A glutamate on a helix, with a second glutamate beside it and hydrophobic side chains nearby, marks the site on our target, a helix-turn-helix domain protein from Clostridium. The binder is a nanobody. All structures and outcomes described here are computed predictions, not laboratory measurements.

Target sequence: MIKERLNELPPLITVKEMAQVLRIERSTANEIIYRENFTIIMLKSRRTRIIKEELINWLENNTAKYKFNG

Starting nanobody: QLQLVESGGGLVQPGGSLRLSCEASGFTVSLNAMGWYRQAPGKQRELVAFISRSGLTAYADSVKGRFTISRDNAKNTVYLQMNSLRPEDTAIYYCAKILGSGRRRPGDGYFYWGKGTPVTVSS

Computed backbone of the complex, before any changes:
């Protein structure tokens, strides 16, 4: 399950980690982040993260909308 | 009109404690992701602590175990409790409202910032 893979990740994750867990391209992950209004945390200049909890909540409400490989 | 007003900074000896406050007006703190950032002279502004809308917290590695972010929703205020202070914690500390990726307007940037409150830790 995607949720099991997410449990192994820290509370703040990169777009690359999101894309890897969902088994999608990074460009698709960025599109989801923008369209779904995910919070972007900037740690320092150009070091950004998203909030894992927001991704989990989004997945619970949108799994049928996007194809994800388990 | 959005405003963030930081207070509680000052001069403190190493090992000491300070509590920073950030009073917000023009928006509801609990409906937004909020953060504390700091900037030392000649360095980039960096995240110190973050609290999500749901109350999830995260910290920079350099402050984990020493700093605690919290909020008081009735007072519309975010706090940063700073314990075991070190000289390298010397910086101007800024409260920030963190914008969602799809809510940014031209000219808004990623954050609304307060004016900052200076903290000096001197031996």
């Amino acid at each position: 399950m995607i949720k099991e893979r997410l449990n192994e990740l820290p509370p703040l994750i990169t777009v690359k980690e999101m894309a890897q867990v969902l088994r999608i391209e990074r460009s698709t992950a960025n599109e989801i982040i923008y369209r779904e209004n995910f919070t972007i945390i900037m740690l320092k200049s150009r070091r950004t993260r998203i909030i894992k909890e927001e991704l989990i909540n989004w997945l619970e409400n949108n799994t049928a909308k996007y194809k994800f490989n388990g | 009109q959005l405003q963030l007003v930081e207070s509680g900074g000052g001069l403190v000896q190493p090992g000491g404690s300070l509590r920073l406050s950030c009073e917000a007006s023009g928006f509801t703190v609990s409906l937004n992701a909020m953060g504390w950032y700091r900037q030392a002279p000649g360095k980039q502004r960096e995240l110190v602590a973050f609290i999500s809308r749901s109350g999830l917290t995260a910290y920079a590695d350099s402050v984990k175990g020493r700093f605690t972010i919290s909020r008081d929703n009735a007072k519309n205020t975010v706090y940063l409790q700073m314990n075991s202070l070190r000289p390298e914690d010397t910086a101007i500390y800024y409260c920030a409202k963190i914008l969602g990726s799809g809510r940014r307007r031209p000219g808004d940037g990623y954050f609304y910032w307060g004016k900052g409150t200076p903290v000096t830790v001197s031996s």

Numbering runs sequentially along each chain, not by an antibody scheme. The starting nanobody is the first running best.

## Positions 54, 103 and 110

Q: What comes of S to K at position 54 in CDR2, with R to L at position 103 and Y to L at position 110 in CDR3?

A: The mutant is a poorer predicted binder and is dropped. It has no reliable pose. Binder S54 originally hydrogen-bonds to target E53 and binder Y110 rests against target M42, so losing either contact might matter.

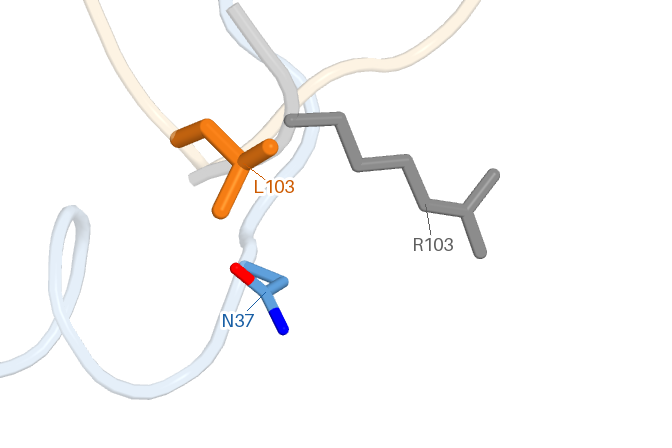
R to L at position 103 near target N37, with the old side chain gray, the new one orange and the target blue. The close-ups each come from a single predicted structure, whose polar contacts are dashed; only those that persist from model to model count as bonds in the text.

## Position 106

Q: Does P to S at position 106 in CDR3 matter?

A: Predicted binding is about the same, so proline stays. It makes no consistent target contact, and the serine mutant cannot be placed confidently.

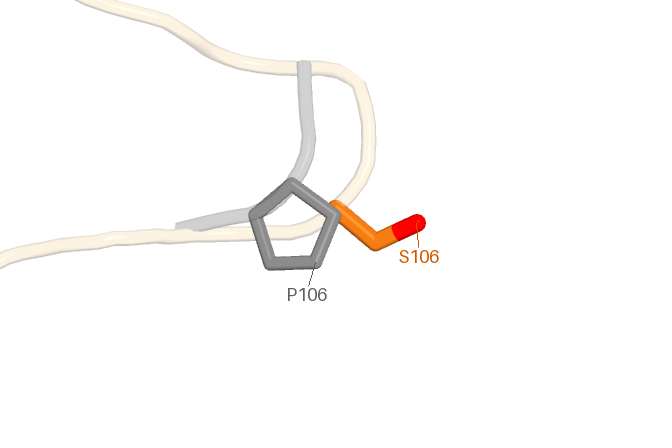
P to S at position 106, with no target residue close enough to draw.

## Position 111

Q: How does F to I at position 111 in CDR3 fare?

A: This is a comparable predicted binder, and it is not kept. Both side chains lie against target M42, suggesting that this contact needs no aromatic ring.

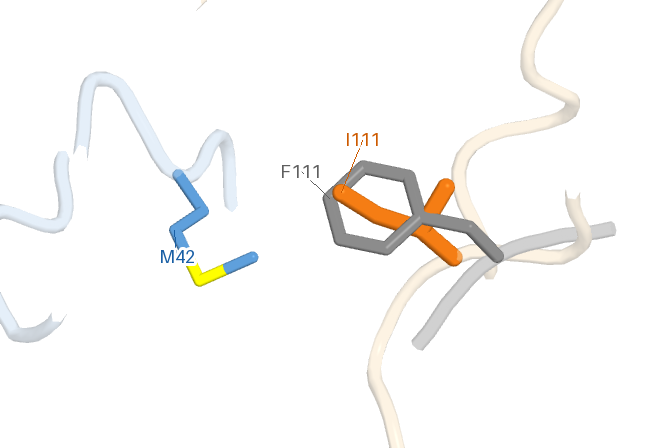
F to I at position 111 beside target M42.

## Threonine at position 102

Q: What follows from G to T at position 102 in CDR3?

A: Predicted binding hardly moves, and glycine remains. Its backbone hydrogen-bonds to target N37, but the mutant's pose is too uncertain to say whether that bond survives.

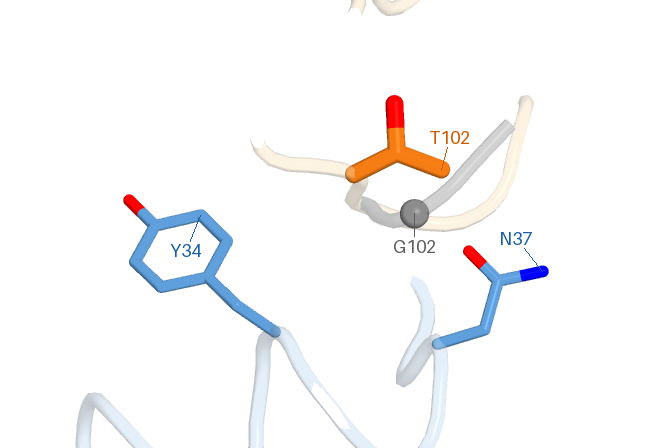
G to T at position 102 near target Y34 and N37.

## Positions 50, 101 and 103

Q: What about F to S at position 50 in CDR2, plus S to V at position 101 and R to Y at position 103 in CDR3?

A: The result is a poorer predicted binder, with no dependable pose, and is set aside. Binder F50 covers target L12, I41 and I51, while binder S101 hydrogen-bonds to the backbone of target I33 and F38. Removing either the ring or the hydroxyl could be costly.

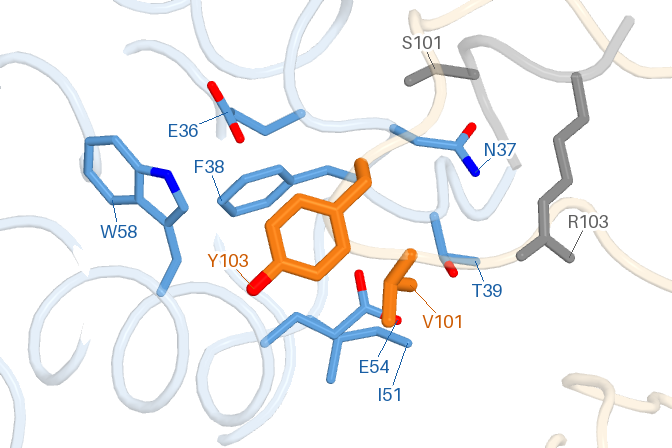
S to V at position 101 and R to Y at position 103, laid onto the earlier pose, near target residues including N37, F38 and T39.

## Tyrosine at position 102

Q: What does G to Y at position 102 in CDR3 do?

A: It gives a similar predicted binder, leaving the running best unchanged. Tyrosine keeps the backbone bond to target N37 and also leans on that residue, to no evident benefit.

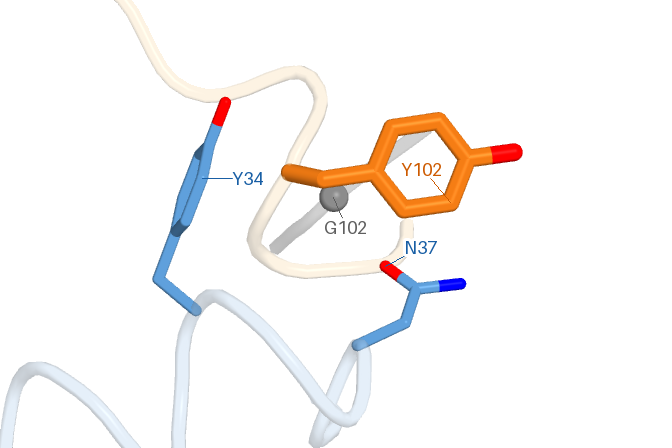
G to Y at position 102 near target Y34 and N37.

## Position 103

Q: Does R to S at position 103 in CDR3 make a difference?

A: Predicted binding stays level, so arginine is retained. It has no stable target contact, and serine's new backbone hydrogen bond to target N37 apparently adds little.

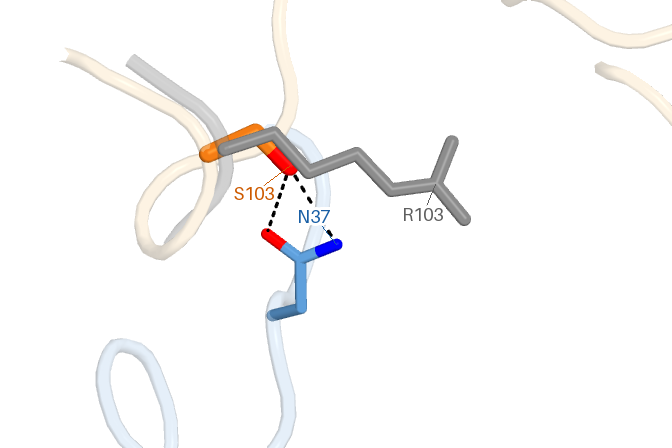
R to S at position 103 beside target N37.

## Position 33

Q: What happens with A to F at position 33 in CDR1?

A: The mutant is a better predicted binder and becomes the running best. Alanine only grazes target T39, whereas phenylalanine reaches target I51, E53 and E54, probably burying more surface.

The pose shifts too. The backbones of binder R53 and S54 gain hydrogen bonds to target E53, and that of binder L99 to target T39. Binder Y37, L47 and S101 lose their bonds to the backbone of target M42, L43 and I33, respectively.

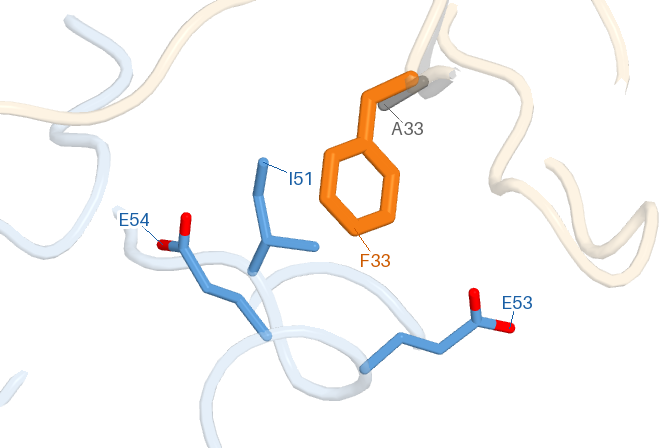
A to F at position 33 near target I51, E53 and E54, with the old binder laid onto the new pose.

## Positions 56, 99 and 100

Q: How do L to F at position 56 in CDR2, and L to F at position 99 and G to Y at position 100 in CDR3, fare together?

A: They make a far poorer predicted binder and are discarded. In the running best, L56 touches target P11, L99 bonds to target T39, and G100 skims target N37, T39 and E54. Three aromatic rings may crowd these places, though no trustworthy pose confirms it.

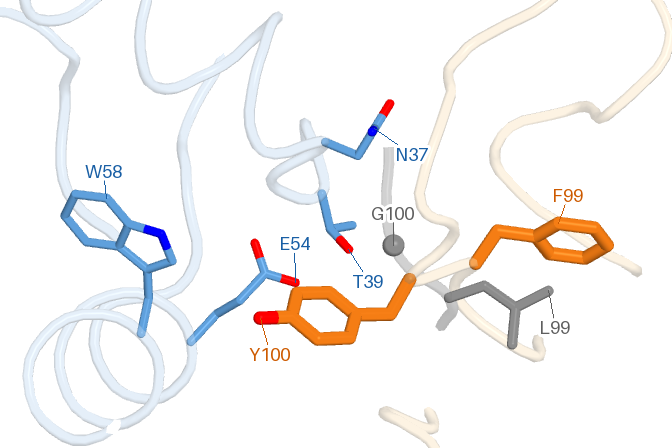
G to Y at position 100 and L to F at position 99 near target N37, T39, E54 and W58.

## Position 99

Q: What is the effect of L to G at position 99 in CDR3?

A: It yields a better predicted binder, the new running best. The backbone bond to target T39 fades to a light touch, while binder framework E46 gains a salt bridge to target K44, also seen in the starting design. Glycine may let the loop settle differently, but the local contacts do not explain the gain.

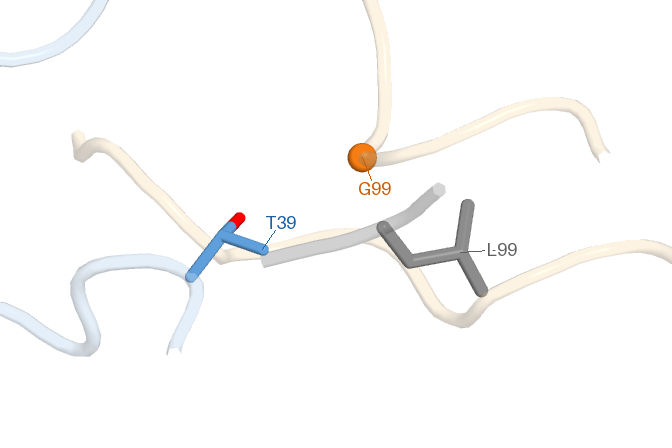
L to G at position 99 beside target T39.

## Positions 52, 106 and 108

Q: What about S to H at position 52 in CDR2, with P to K at position 106 and D to H at position 108 in CDR3?

A: This is a much poorer predicted binder, lacks a credible pose and is dropped. Binder S52 hydrogen-bonds to target E53, whereas binder P106 only brushes target N37 and binder D108 has no lasting contact. Histidine may be too bulky at position 52, but that replacement is not tested alone.

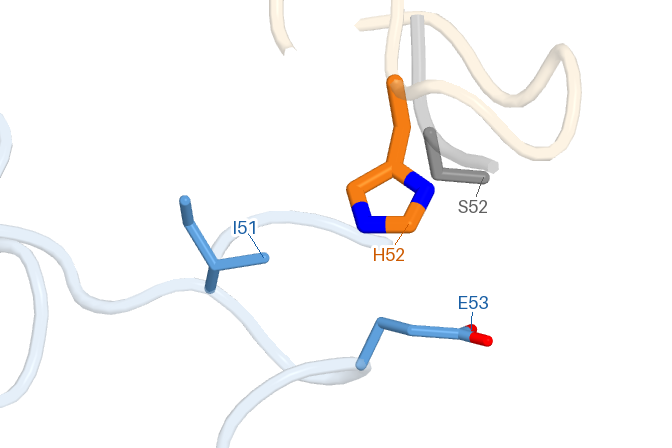
S to H at position 52 near target I51 and E53.

## Positions 33 and 106

Q: Where do F to V at position 33 in CDR1 and P to T at position 106 in CDR3 lead?

A: They give a poorer predicted binder, so the running best stands. Valine touches target T39 and I51 but misses E53 and E54, and threonine makes no regular contact. The pose shifts, restoring bonds to the backbone of target M42 and L43 while breaking those from the binder's backbone to target E53. Losing the ring is the likelier cause.

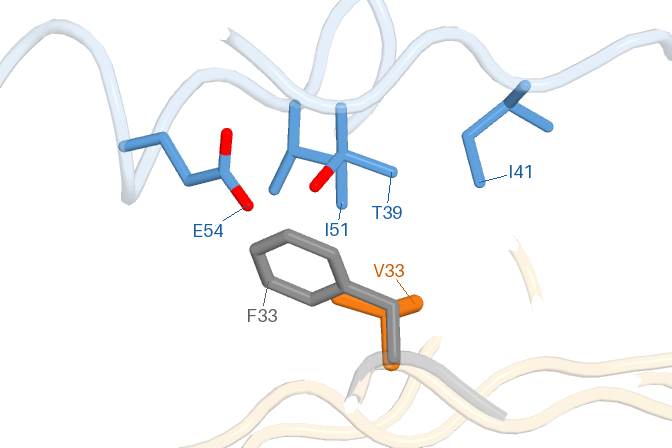
F to V at position 33 near target T39, I41, I51 and E54, with the old binder laid onto the new pose.

## Positions 58 and 106

Q: What results from A to D at position 58 in CDR2 and P to S at position 106 in CDR3?

A: The pair makes a better predicted binder, and both carry forward. Aspartate extends alanine's contact with target L12 to P11, while serine gives up proline's faint contact with target N37. The added packing may help, though neither replacement is isolated in this background.

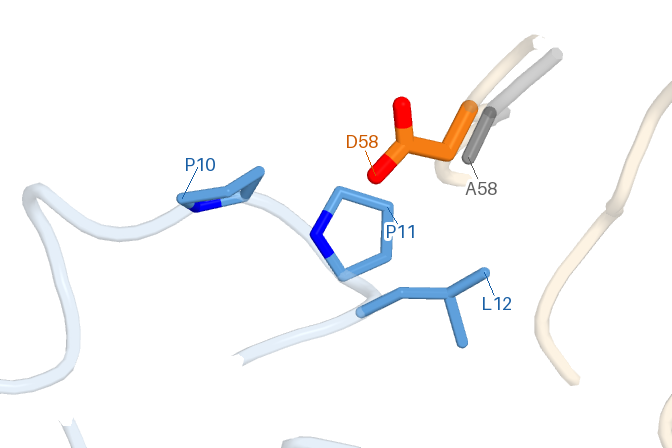
A to D at position 58 near target P10, P11 and L12.

## Positions 50 and 52

Q: How does CDR2 take F to Y at position 50 and S to K at position 52?

A: The mutant is a far poorer predicted binder and is not kept. Binder F50 nestles among target P11, L12, I41 and I51, where a hydroxyl may be hard to bury. Lysine, despite its charge, may not fit where serine bonds to target E53. Without a reliable pose, both explanations remain tentative.

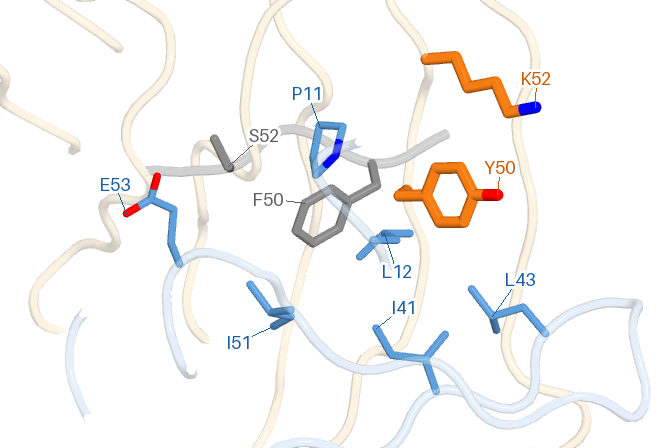
F to Y at position 50 and S to K at position 52 near target P11, L12, I41, L43, I51 and E53.

## Positions 33, 52 and 56

Q: What happens when F to A at position 33 in CDR1 joins S to T at position 52 and L to E at position 56 in CDR2?

A: A much poorer predicted binder results, and the running best holds. Alanine loses the ring's contacts with target I51, E53 and E54, plausibly the main cost. Threonine preserves the hydrogen bond to target E53. Glutamate still touches target P11 but brings a like charge near target E53.

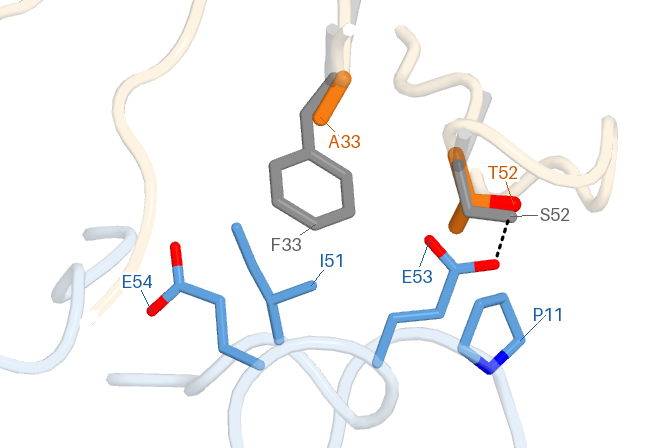
F to A at position 33 and S to T at position 52 near target P11, I51, E53 and E54.

## Positions 56, 103 and 111

Q: What about L to E at position 56 in CDR2, with R to G at position 103 and F to N at position 111 in CDR3?

A: This is a better predicted binder and becomes the running best. Here glutamate keeps the contact with target P11 and forms a salt bridge with target K52, so its effect seems to depend on context. Binder position 103 still grazes target N37, and position 111 loses contact with target T39.

Elsewhere, target E53 gains a salt bridge with binder R53 and loses a hydrogen bond with binder S54, while binder G107 pairs backbones with target I40. No single replacement can take the credit.

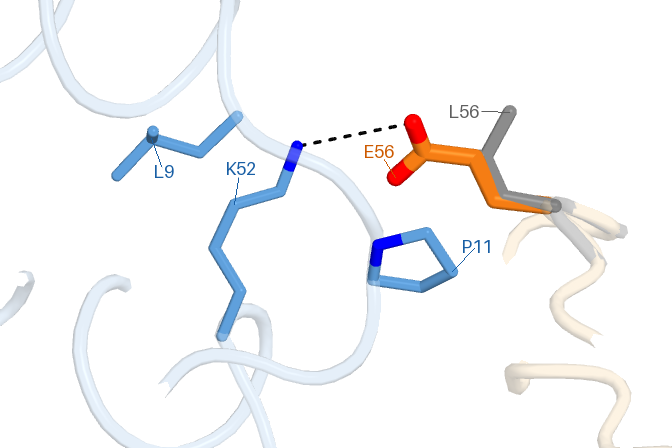
L to E at position 56 near target L9, P11 and K52.

## What the target wants

The overall best design: QLQLVESGGGLVQPGGSLRLSCEASGFTVSLNFMGWYRQAPGKQRELVAFISRSGETDYADSVKGRFTISRDNAKNTVYLQMNSLRPEDTAIYYCAKIGGSGGRRSGDGYNYWGKGTPVTVSS

It carries F33, E56, D58, G99, G103, S106 and N111 and is a far better predicted binder than the start, with a moderately confident interface.

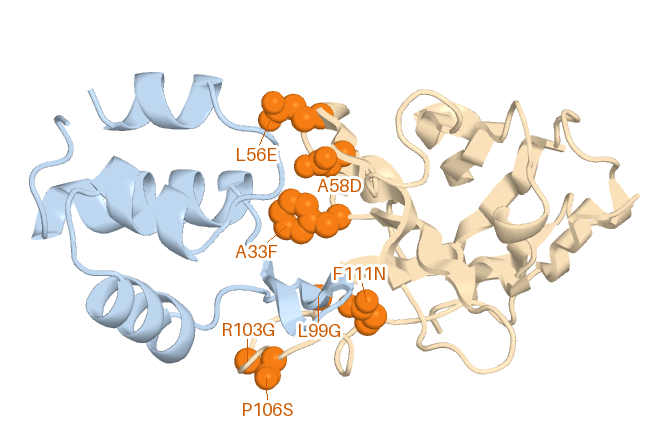
The whole final complex, with the target pale blue, the binder pale orange and side chains that differ from the start as orange spheres.

The predictions favor phenylalanine at binder positions 33 and 50, the first against target I51, E53 and E54, the second on target P11, L12, I41 and I51. Around these, they favor a small hydrogen-bonding side chain at binder position 52, binder D58 against target P11 and L12, and complementary charges: binder E46, R53, E56 and R105 meet target K44, E53, K52 and E54, respectively. Binder L47 and I98 add hydrophobic contact along the target's strand, and glycine is preferred to leucine at binder position 99.

The predictions disfavor mutants that shrink either phenylalanine, add a hydroxyl at binder position 50, put a bulky side chain at 52, or load 56, 99 and 100 with aromatic rings, although each of these warnings rests on combined replacements.